A minibinder against an acyl carrier protein

The starting design is a helical minibinder of 90 residues that lays its first two helices against an acyl carrier protein from Desulfoluna. All structures here are predicted, and every statement about binding is computed from them rather than measured.

Target sequence: MTVLGKIQATLADILDVDAENIGTETYLFRDLDVESIDLLELAVSLSSEFNIDVNDDEVFLKTLRVYLSEPGDHITDTRAYLMEKYPYLTASRVDEILADQEGGPVLKVKDIADYVTWRSDAA

Starting binder sequence: SKVAEAQKLLDQHENARDRFIALFEQYKNDPKLLTKIVNYPIDGKAELDEDMADVKSALTEEQFALFEGDFKEVMADLEKLLPKMKKALQ

Folding the sequences together gives this model.
């Protein structure tokens, strides 16, 4: 089973929904309405299943809004800043996030798969 | 309705508490994974306090009395988890 397939199955189990309704472009917050306990269970499950040390702030983009709106940091290149903070995101995905952010939380299933792959390779 | 919304919030907190207890029982002998969940009782209490205050302000005194005991029971359960988490990590 692929990394993505394992994450889809894990999310389906945590949320008690059909895995067939969870795609790469599915939003965790906007589409699946995840709660704090769901994220906690997911972080533990990913850490155990993939034998990696998941960082919640990194994988769930928890501080993204702060990075985008922090007034005293003199951020002149937001795109480059986000690529530094979230190395597992491609340039294309960062561009997508910047265009999408006014619609609410931007985290997608594919981002979690990319994080797990990146963290597994860095180990 | 406001009463239905209060019941939904209570159900969510009771469910989250039960799921957290299950996580603790599953991982209490795995220090690395246990440290990932150790702060939930503190964070869960903060969320519960906020939701309790919101429910209290949205309901009449008589309506809130129907829920107050159950909210406080969840709070007490989360408070009991704090020393258990500390002991398990020692």
């Amino acid at each position: 089973m692929t990394v993505l397939g394992k994450i889809q199955a894990t999310l389906a189990d945590i949320l008690d929904v059909d895995a067939e309704n969870i795609g790469t472009e599915t939003y965790l917050f906007r589409d699946l309405d995840v709660e704090s306990i769901d994220l906690l269970e997911l972080a533990v499950s990913l850490s155990s299943e993939f034998n990696i040390d998941v960082n919640d702030d990194e994988v769930f983009l928890k501080t993204l809004r702060v990075y985008l709106s922090e007034p005293g940091d003199h951020i002149t290149d937001t795109r480059a800043y986000l690529m530094e903070k979230y190395p597992y995101l491609t340039a294309s995905r960062v561009d997508e996030i910047l265009a999408d952010q006014e619609g609410g939380p931007v985290l997608k299933v594919k981002d979690i798969a990319d994080y797990v792959t990146w963290r597994s390779d860095a180990a | 309705s406001k009463v239905a919304e209060a019941q939904k919030l209570l159900d969510q907190h009771e469910n989250a508490r039960d799921r957290f207890i299950a996580l603790f029982e599953q991982y209490k002998n795995d220090p690395k994974l246990l440290t990932k969940i150790v702060n939930y009782p503190i964070d869960g209490k903060a969320e519960l306090d906020e939701d309790m205050a919101d429910v209290k302000s949205a309901l009449t005194e008589e309506q809130f009395a129907l829920f107050e005991g159950d909210f406080k029971e969840v709070m007490a359960d989360l408070e009991k988890l704090l020393p258990k988490m500390k002991k398990a990590l020692q």

From binder helix 1, A16 and R19 rest on target I37, and R19 forms salt bridges with target D38 and E41. Binder F20 meets target L40, binder L23 covers target L40 and E41, and binder Y27 leans on target V44. From helix 2, binder I37 and Y40 also close around target L40, while binder E47 hydrogen-bonds to target S36. Binder K36 lies along target S47, pairs with target D53 and hydrogen-bonds to the backbone of target V54.

Each mutant is made from, and compared with, the working design, meaning the best sequence so far.

1. A16G/K36Y has a strongly unfavorable predicted effect on binding. The mutant cannot be placed reliably on the target, so only the old contacts guide us. Glycine removes the methyl group against target I37 and tends to loosen a helix, while tyrosine lacks the charge that binder K36 offers target D53. Either change could be responsible.

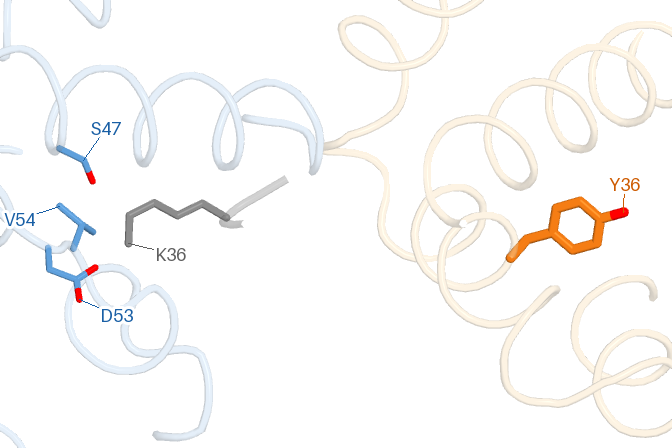
K36Y overlaid on the earlier pose, with the old side chain gray, the new one orange and target S47, D53 and V54 blue. These views use one predicted model apiece and draw its polar contacts as dashes; a bond that most other predictions lack is treated as absent in the text.

2. With R19M/Y27F/L33Y/K36M, predicted binding goes down sharply. No dependable pose emerges. The methionines keep long aliphatic chains but cannot form the salt bridges to target D38, E41 and D53, a plausible cost on so acidic a surface. The aromatic substitutions at binder 27 and 33, both near target V44, may also contribute.

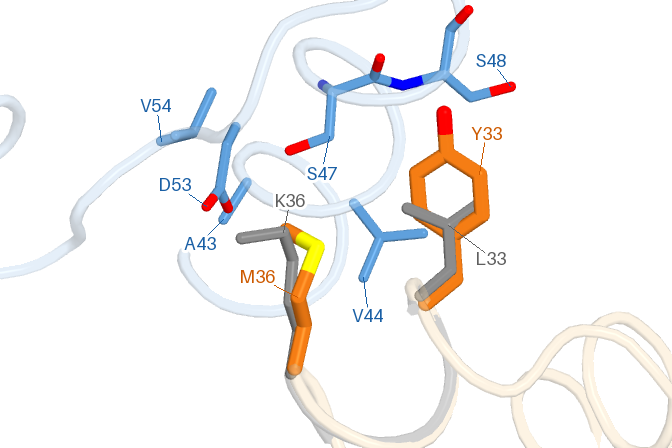
K36M and L33Y overlaid on the earlier pose, near target V44, S47, S48 and D53.

3. In mutant R19Q/F20L, modelled binding is greatly diminished. Its position on the target is uncertain. Glutamine is shorter than arginine and has no charge for target D38 and E41, and leucine offers target L40 less surface than phenylalanine. Polar and hydrophobic contacts probably weaken together.

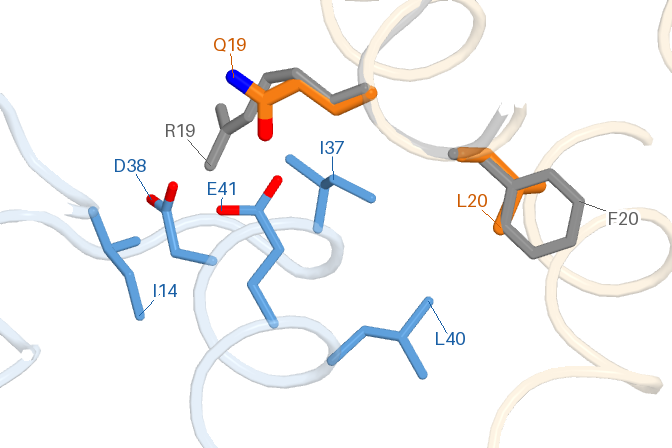
R19Q and F20L superposed on the earlier pose, beside target I37, D38, L40 and E41.

4. For Y27W/K36R, the computed verdict is highly detrimental. Although ring and charge are both conserved, the model finds no convincing complex. Tryptophan may be too bulky beside target V44, or arginine's broad guanidinium may not fit where lysine reaches the backbone of target V54.

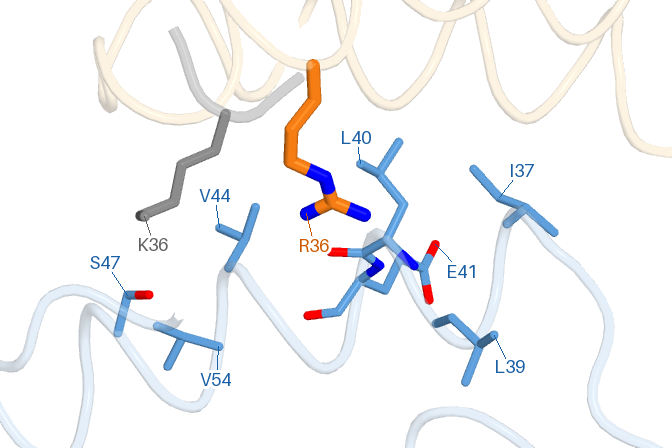
K36R placed on the earlier pose, with target L40, V44, S47 and V54.

5. If K2R/Q63E is made, binding is predicted to be better. Binder positions 2, in helix 1, and 63, in helix 3, have no persistent contact with the target before or after, so the contacts do not explain the gain. Both mutations enter the working design.

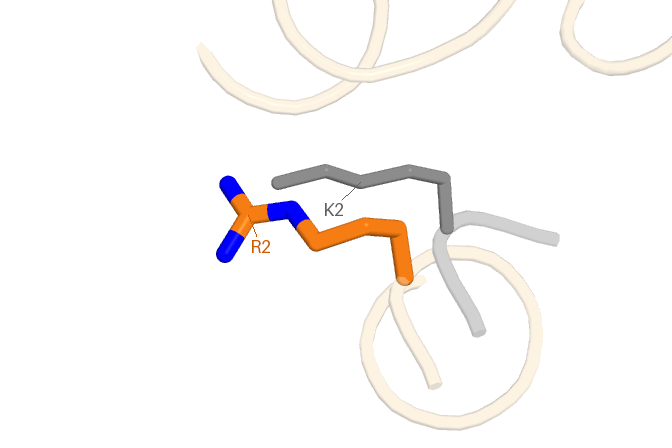
K2R, with no target residue close enough to draw.

6. The expected effect of R19A/F20I/L23T/E47Y on binding is very unfavorable. No trustworthy pose remains. Three helix 1 side chains shrink over target I37, L40 and E41, the arginine's charge goes, and a bulky ring replaces the glutamate bonded to target S36. Lost coverage is a likely cause, though no single mutation can be blamed.

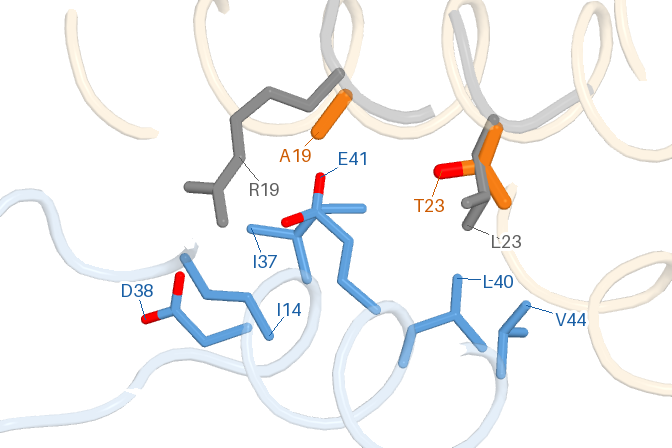
R19A and L23T overlaid on the earlier pose, facing target I37, D38, L40 and E41.

7. With Q12E/R19W/L23V/K32L, modelled binding drops steeply, and the placement becomes unreliable. In the working design, binder Q12 hydrogen-bonds to target E35, so glutamate there could be repelled. Tryptophan cannot replace the salt bridges of binder R19, which again suggests a charge mismatch. The shorter side chain at binder 23 and the change at 32, outside the interface, cannot be judged separately.

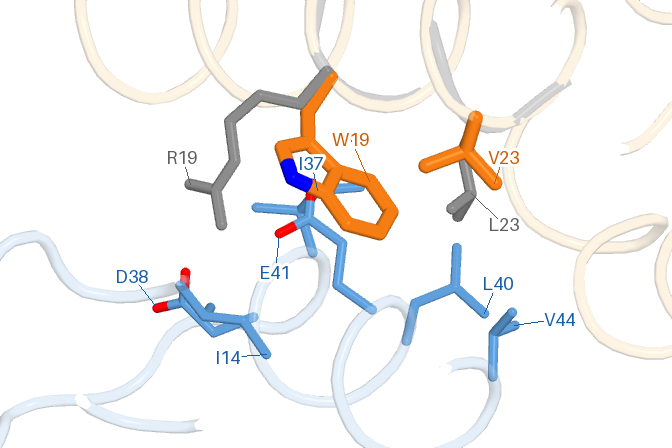
R19W and L23V superposed on the earlier pose, near target I37, D38, L40 and E41.

8. Mutant E5A/H13Y/G44A/K86E shows enhanced predicted binding. None of the four positions holds a contact with the target, old or new. Elsewhere, binder Y40 gains packing against target S36 and I37, while binder E47 loses its hydrogen bond to target S36. Alanine in place of glycine may steady helix 2, but that is conjecture. All four mutations are carried forward.

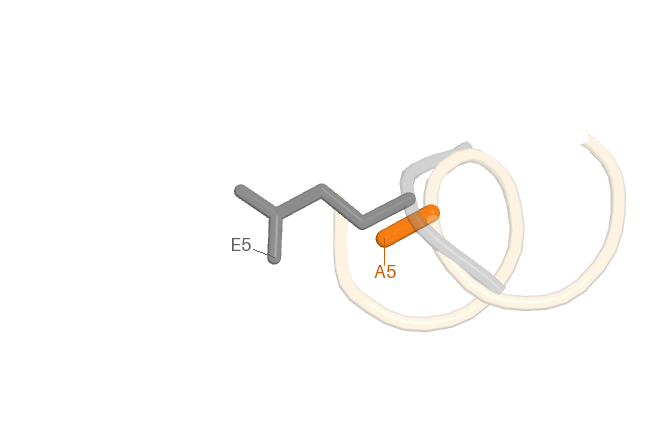
E5A, with no target residue within drawing distance.

9. The prediction for L23T/Y27S/L33G/I37V is severely detrimental. The model cannot settle on a pose. Before mutation, binder L23 spans target L40, E41 and V44, binder Y27 and I37 flank it on the same patch, and binder L33 grazes the edge. Shrinking all four presumably leaves too little nonpolar surface to bury target L40 and V44.

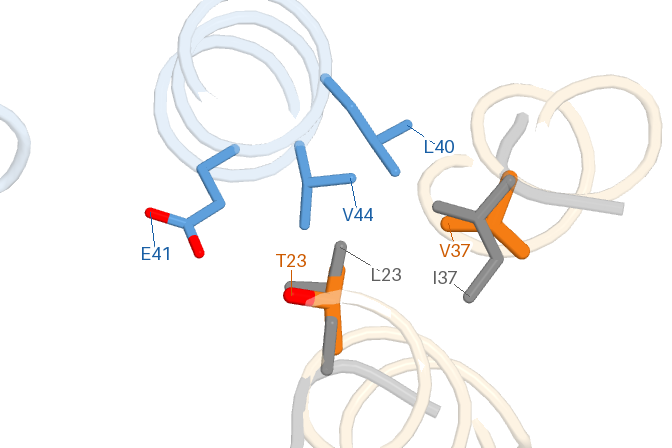
Binder L23T and I37V with target L40, E41 and V44.

10. With Y27N/K45M, binding is expected to be comparable. Binder N27 only brushes target V44, where the tyrosine packs properly, and binder 45 stays out of the interface. The ring at 27 therefore looks dispensable, unless the methionine compensates indirectly. The working design is unchanged.

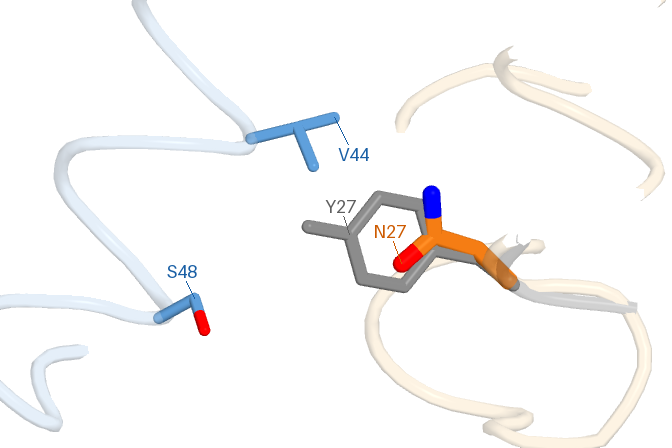
Y27N beside target V44 and S48.

11. R19N/L23Y has a markedly unfavorable computed effect on binding. There is no reliable complex to inspect. Asparagine is neutral and probably too short to span target D38 and E41 as arginine does, while tyrosine may crowd the space that leucine fills among target L40, E41 and V44.

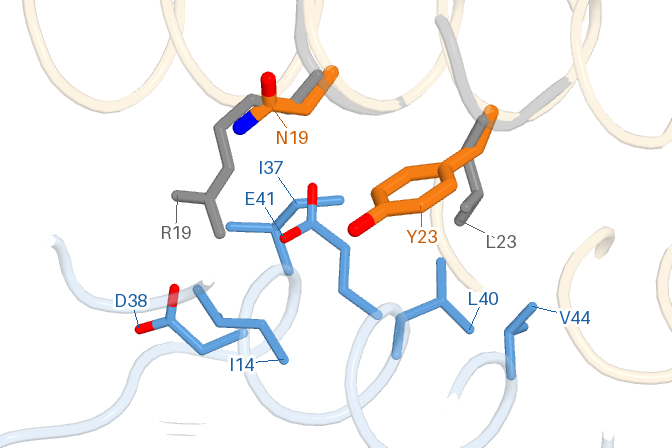
L23Y and R19N placed on the earlier pose, with target I37, D38, L40, E41 and V44.

12. With Q12A/L23V, predicted binding stays about where it is. Alanine gives up the hydrogen bond to target E35, and valine keeps target L40 and E41 but no longer reaches target V44. The bond at the rim thus seems to matter little, and a smaller aliphatic residue appears adequate at binder 23. Neither mutation is kept.

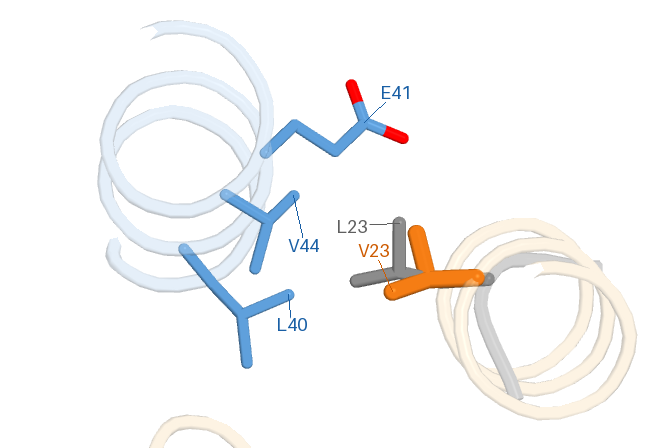
L23V with target L40, E41 and V44.

13. In mutant Q12H/R19H, computed binding is diminished. Binder H12 touches target E35 without the hydrogen bond. Binder H19 still rests on target I37 and hydrogen-bonds to target E41, but both salt bridges are gone. Nearby packing shifts too, with binder F20 gaining target I37 as binder A16 loses it. Since position 12 tolerates alanine, the likelier cause is replacing arginine with a shorter, mostly neutral side chain.

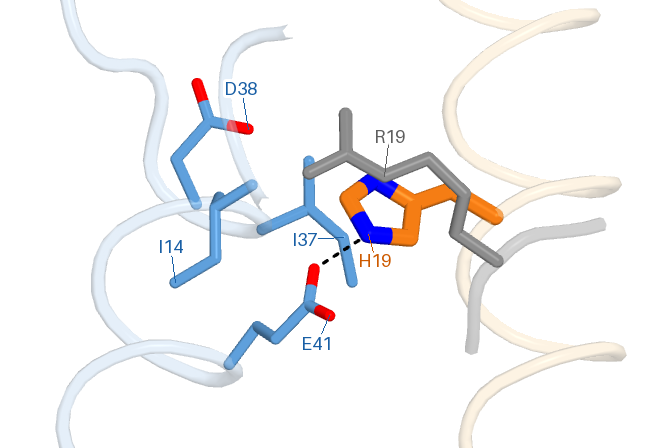
R19H among target I14, I37, D38 and E41.

14. For Y27F/K32G/K36W/E47I, the modelled verdict is strongly detrimental. Binder F27 retains target V44, position 32 still has no steady partner, and binder I47 loses a faint contact with target S36. Binder W36 lies on target L40, A43 and V44, giving up the lysine's links to target D53 and the V54 backbone. Added hydrophobic contact apparently cannot repay those polar bonds, although glycine may also weaken helix 2.

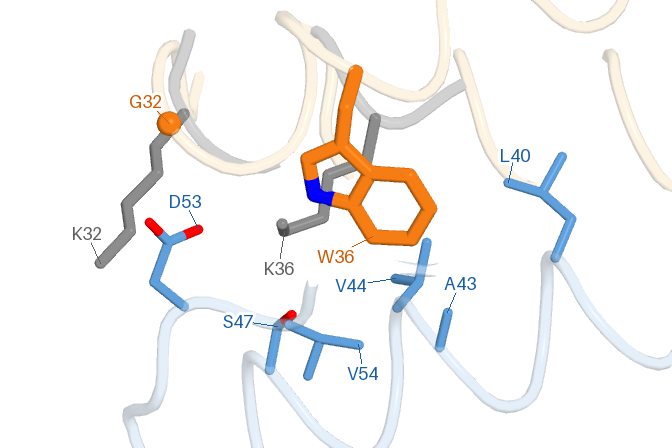
K36W and K32G with target L40, A43, V44, S47, D53 and V54.

15. If Q12R/L33F/V38K/A76K is made, predicted binding is much the same. Binder R12 forms a salt bridge with target E35, and binder F33 settles onto target V44, S47 and S48, which leucine only skims. The new lysines make no lasting contact, and binder K36 slips off target S47. More contact at the rim brings no net gain here, and the working design stands.

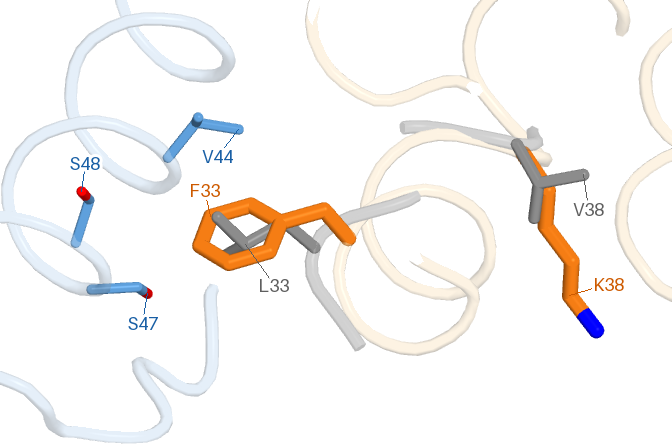
L33F and V38K with target V44, S47 and S48.

16. The predicted effect of F20M/Y40R on binding is unfavorable. Binder M20 leaves target L40 and only grazes target I37. Binder R40 keeps target L40 but loses the tyrosine's packing on target S36 and I37. Meanwhile, the binder's own I37 shifts from target L40 to V44. The two rings probably enclose this hydrophobic spot better than flexible chains can.

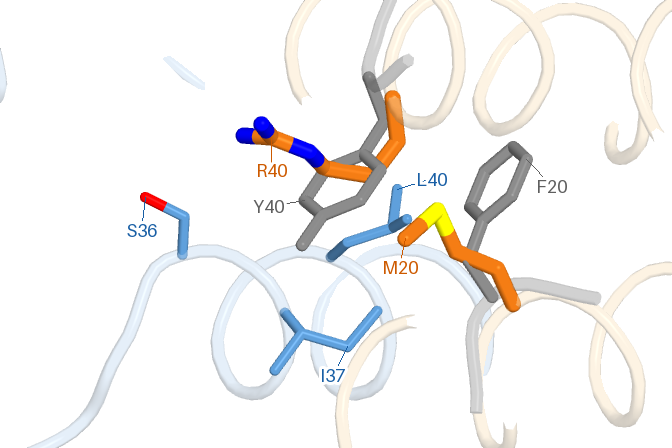
Y40R and F20M near target S36, I37 and L40.

17. With R19E/F20V/Y27S/K36E, computed binding falls a long way. The binder adopts a different pose in which none of the four positions keeps a stable contact. In the old pose, the glutamates would face target D38, E41 and D53, and the smaller residues would uncover target L40 and V44. Repulsion and lost packing together could account for the move.

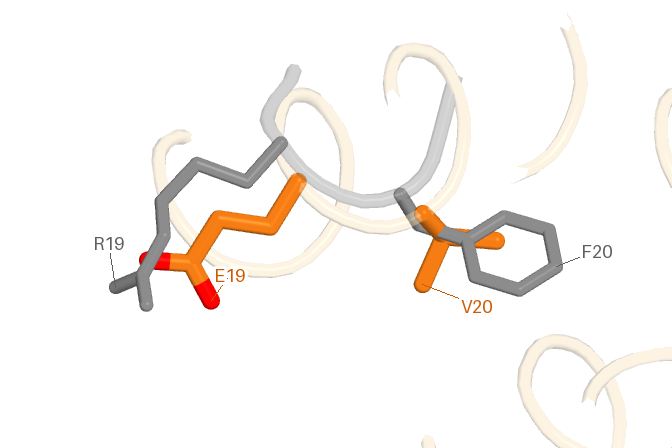
R19E and F20V with the old binder laid onto the new pose and no target residue near enough to draw.

18. Mutant L33N/I37F has greatly diminished predicted binding. Binder N33 remains marginal, near target V44 and S47, while binder F37 keeps target L40 and adds V44. However, binder Q12 loses its hydrogen bond to target E35, and binder K36 leaves target S47. Those losses are tolerated in other mutants, so the contacts explain little. The larger ring may wedge the surfaces apart, or asparagine may suit this helical site poorly.

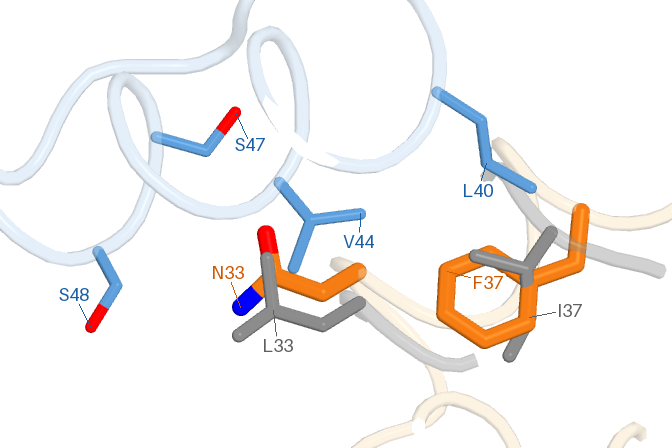
Binder I37F and L33N with target L40, V44, S47 and S48.

19. For I21F/P41L, the computed verdict is beneficial. Neither position engages the target before or after, but their neighbors adjust. Binder F20 gains target I37, binder L33 gains target S47, and binder K36 moves onto target L40, leaving target S47 and D53. Binder Y40 loses target I37. Replacing proline may regularize helix 2, or phenylalanine may alter the binder's internal packing. Both mutations are kept.

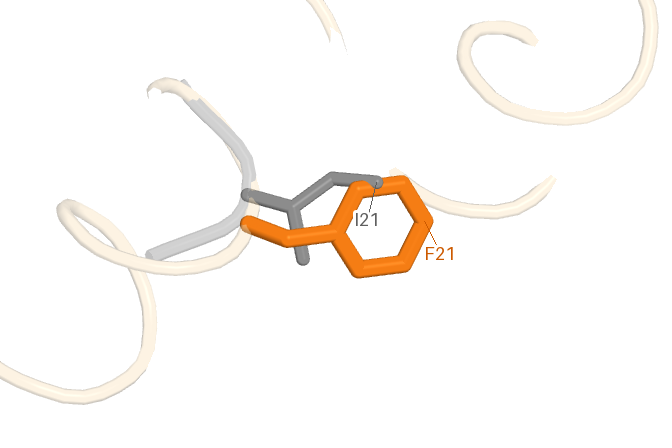
I21F, with no target residue close enough to show.

The best design overall carries K2R/E5A/H13Y/I21F/P41L/G44A/Q63E/K86E and is predicted to bind far better than the start, with a confidently modelled interface.

Final binder sequence: SRVAAAQKLLDQYENARDRFFALFEQYKNDPKLLTKIVNYLIDAKAELDEDMADVKSALTEEEFALFEGDFKEVMADLEKLLPKMEKALQ

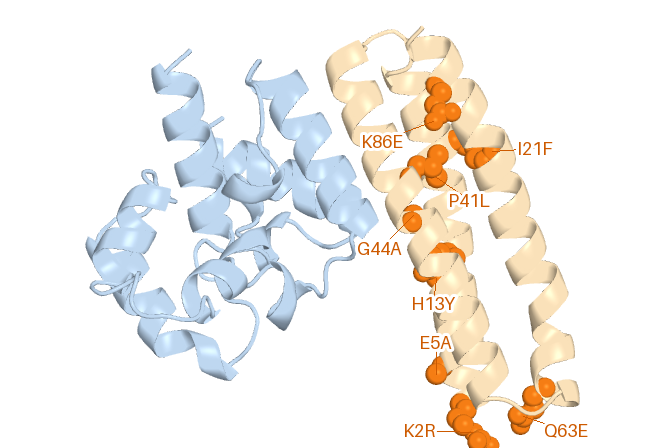
The final complex, with the target pale blue, the binder pale orange and the side chains that differ from the start as orange spheres.

Against this target, the predictions favor a fitted hydrophobic center flanked by positive charges. Binder A16, F20, L23, I37 and Y40 cover target I37 and L40. The preferred pattern is alanine at 16, aromatic rings at 20 and 40, and aliphatic side chains at 23 and 37, with valine tolerated at 23. Binder Y40 also hydrogen-bonds to target D56 and K62 in the final complex.

On one flank, binder 19 is best as arginine, bridging target D38 and E41. On the other, binder 36 is best as lysine, which keeps its bond to the target V54 backbone and ends up paired with target D56 instead of D53. Binder rim positions 12, 27 and 33 appear more permissive.

Because mutations always come in groups, these assignments are inferences. The predictions argue against neutralizing or reversing either charge, stripping the hydrophobic center, or forcing rings into binder 23, 36 or 37. They favor keeping the contact residues and varying the helices that support them, since every gain here comes from positions with no steady target contact.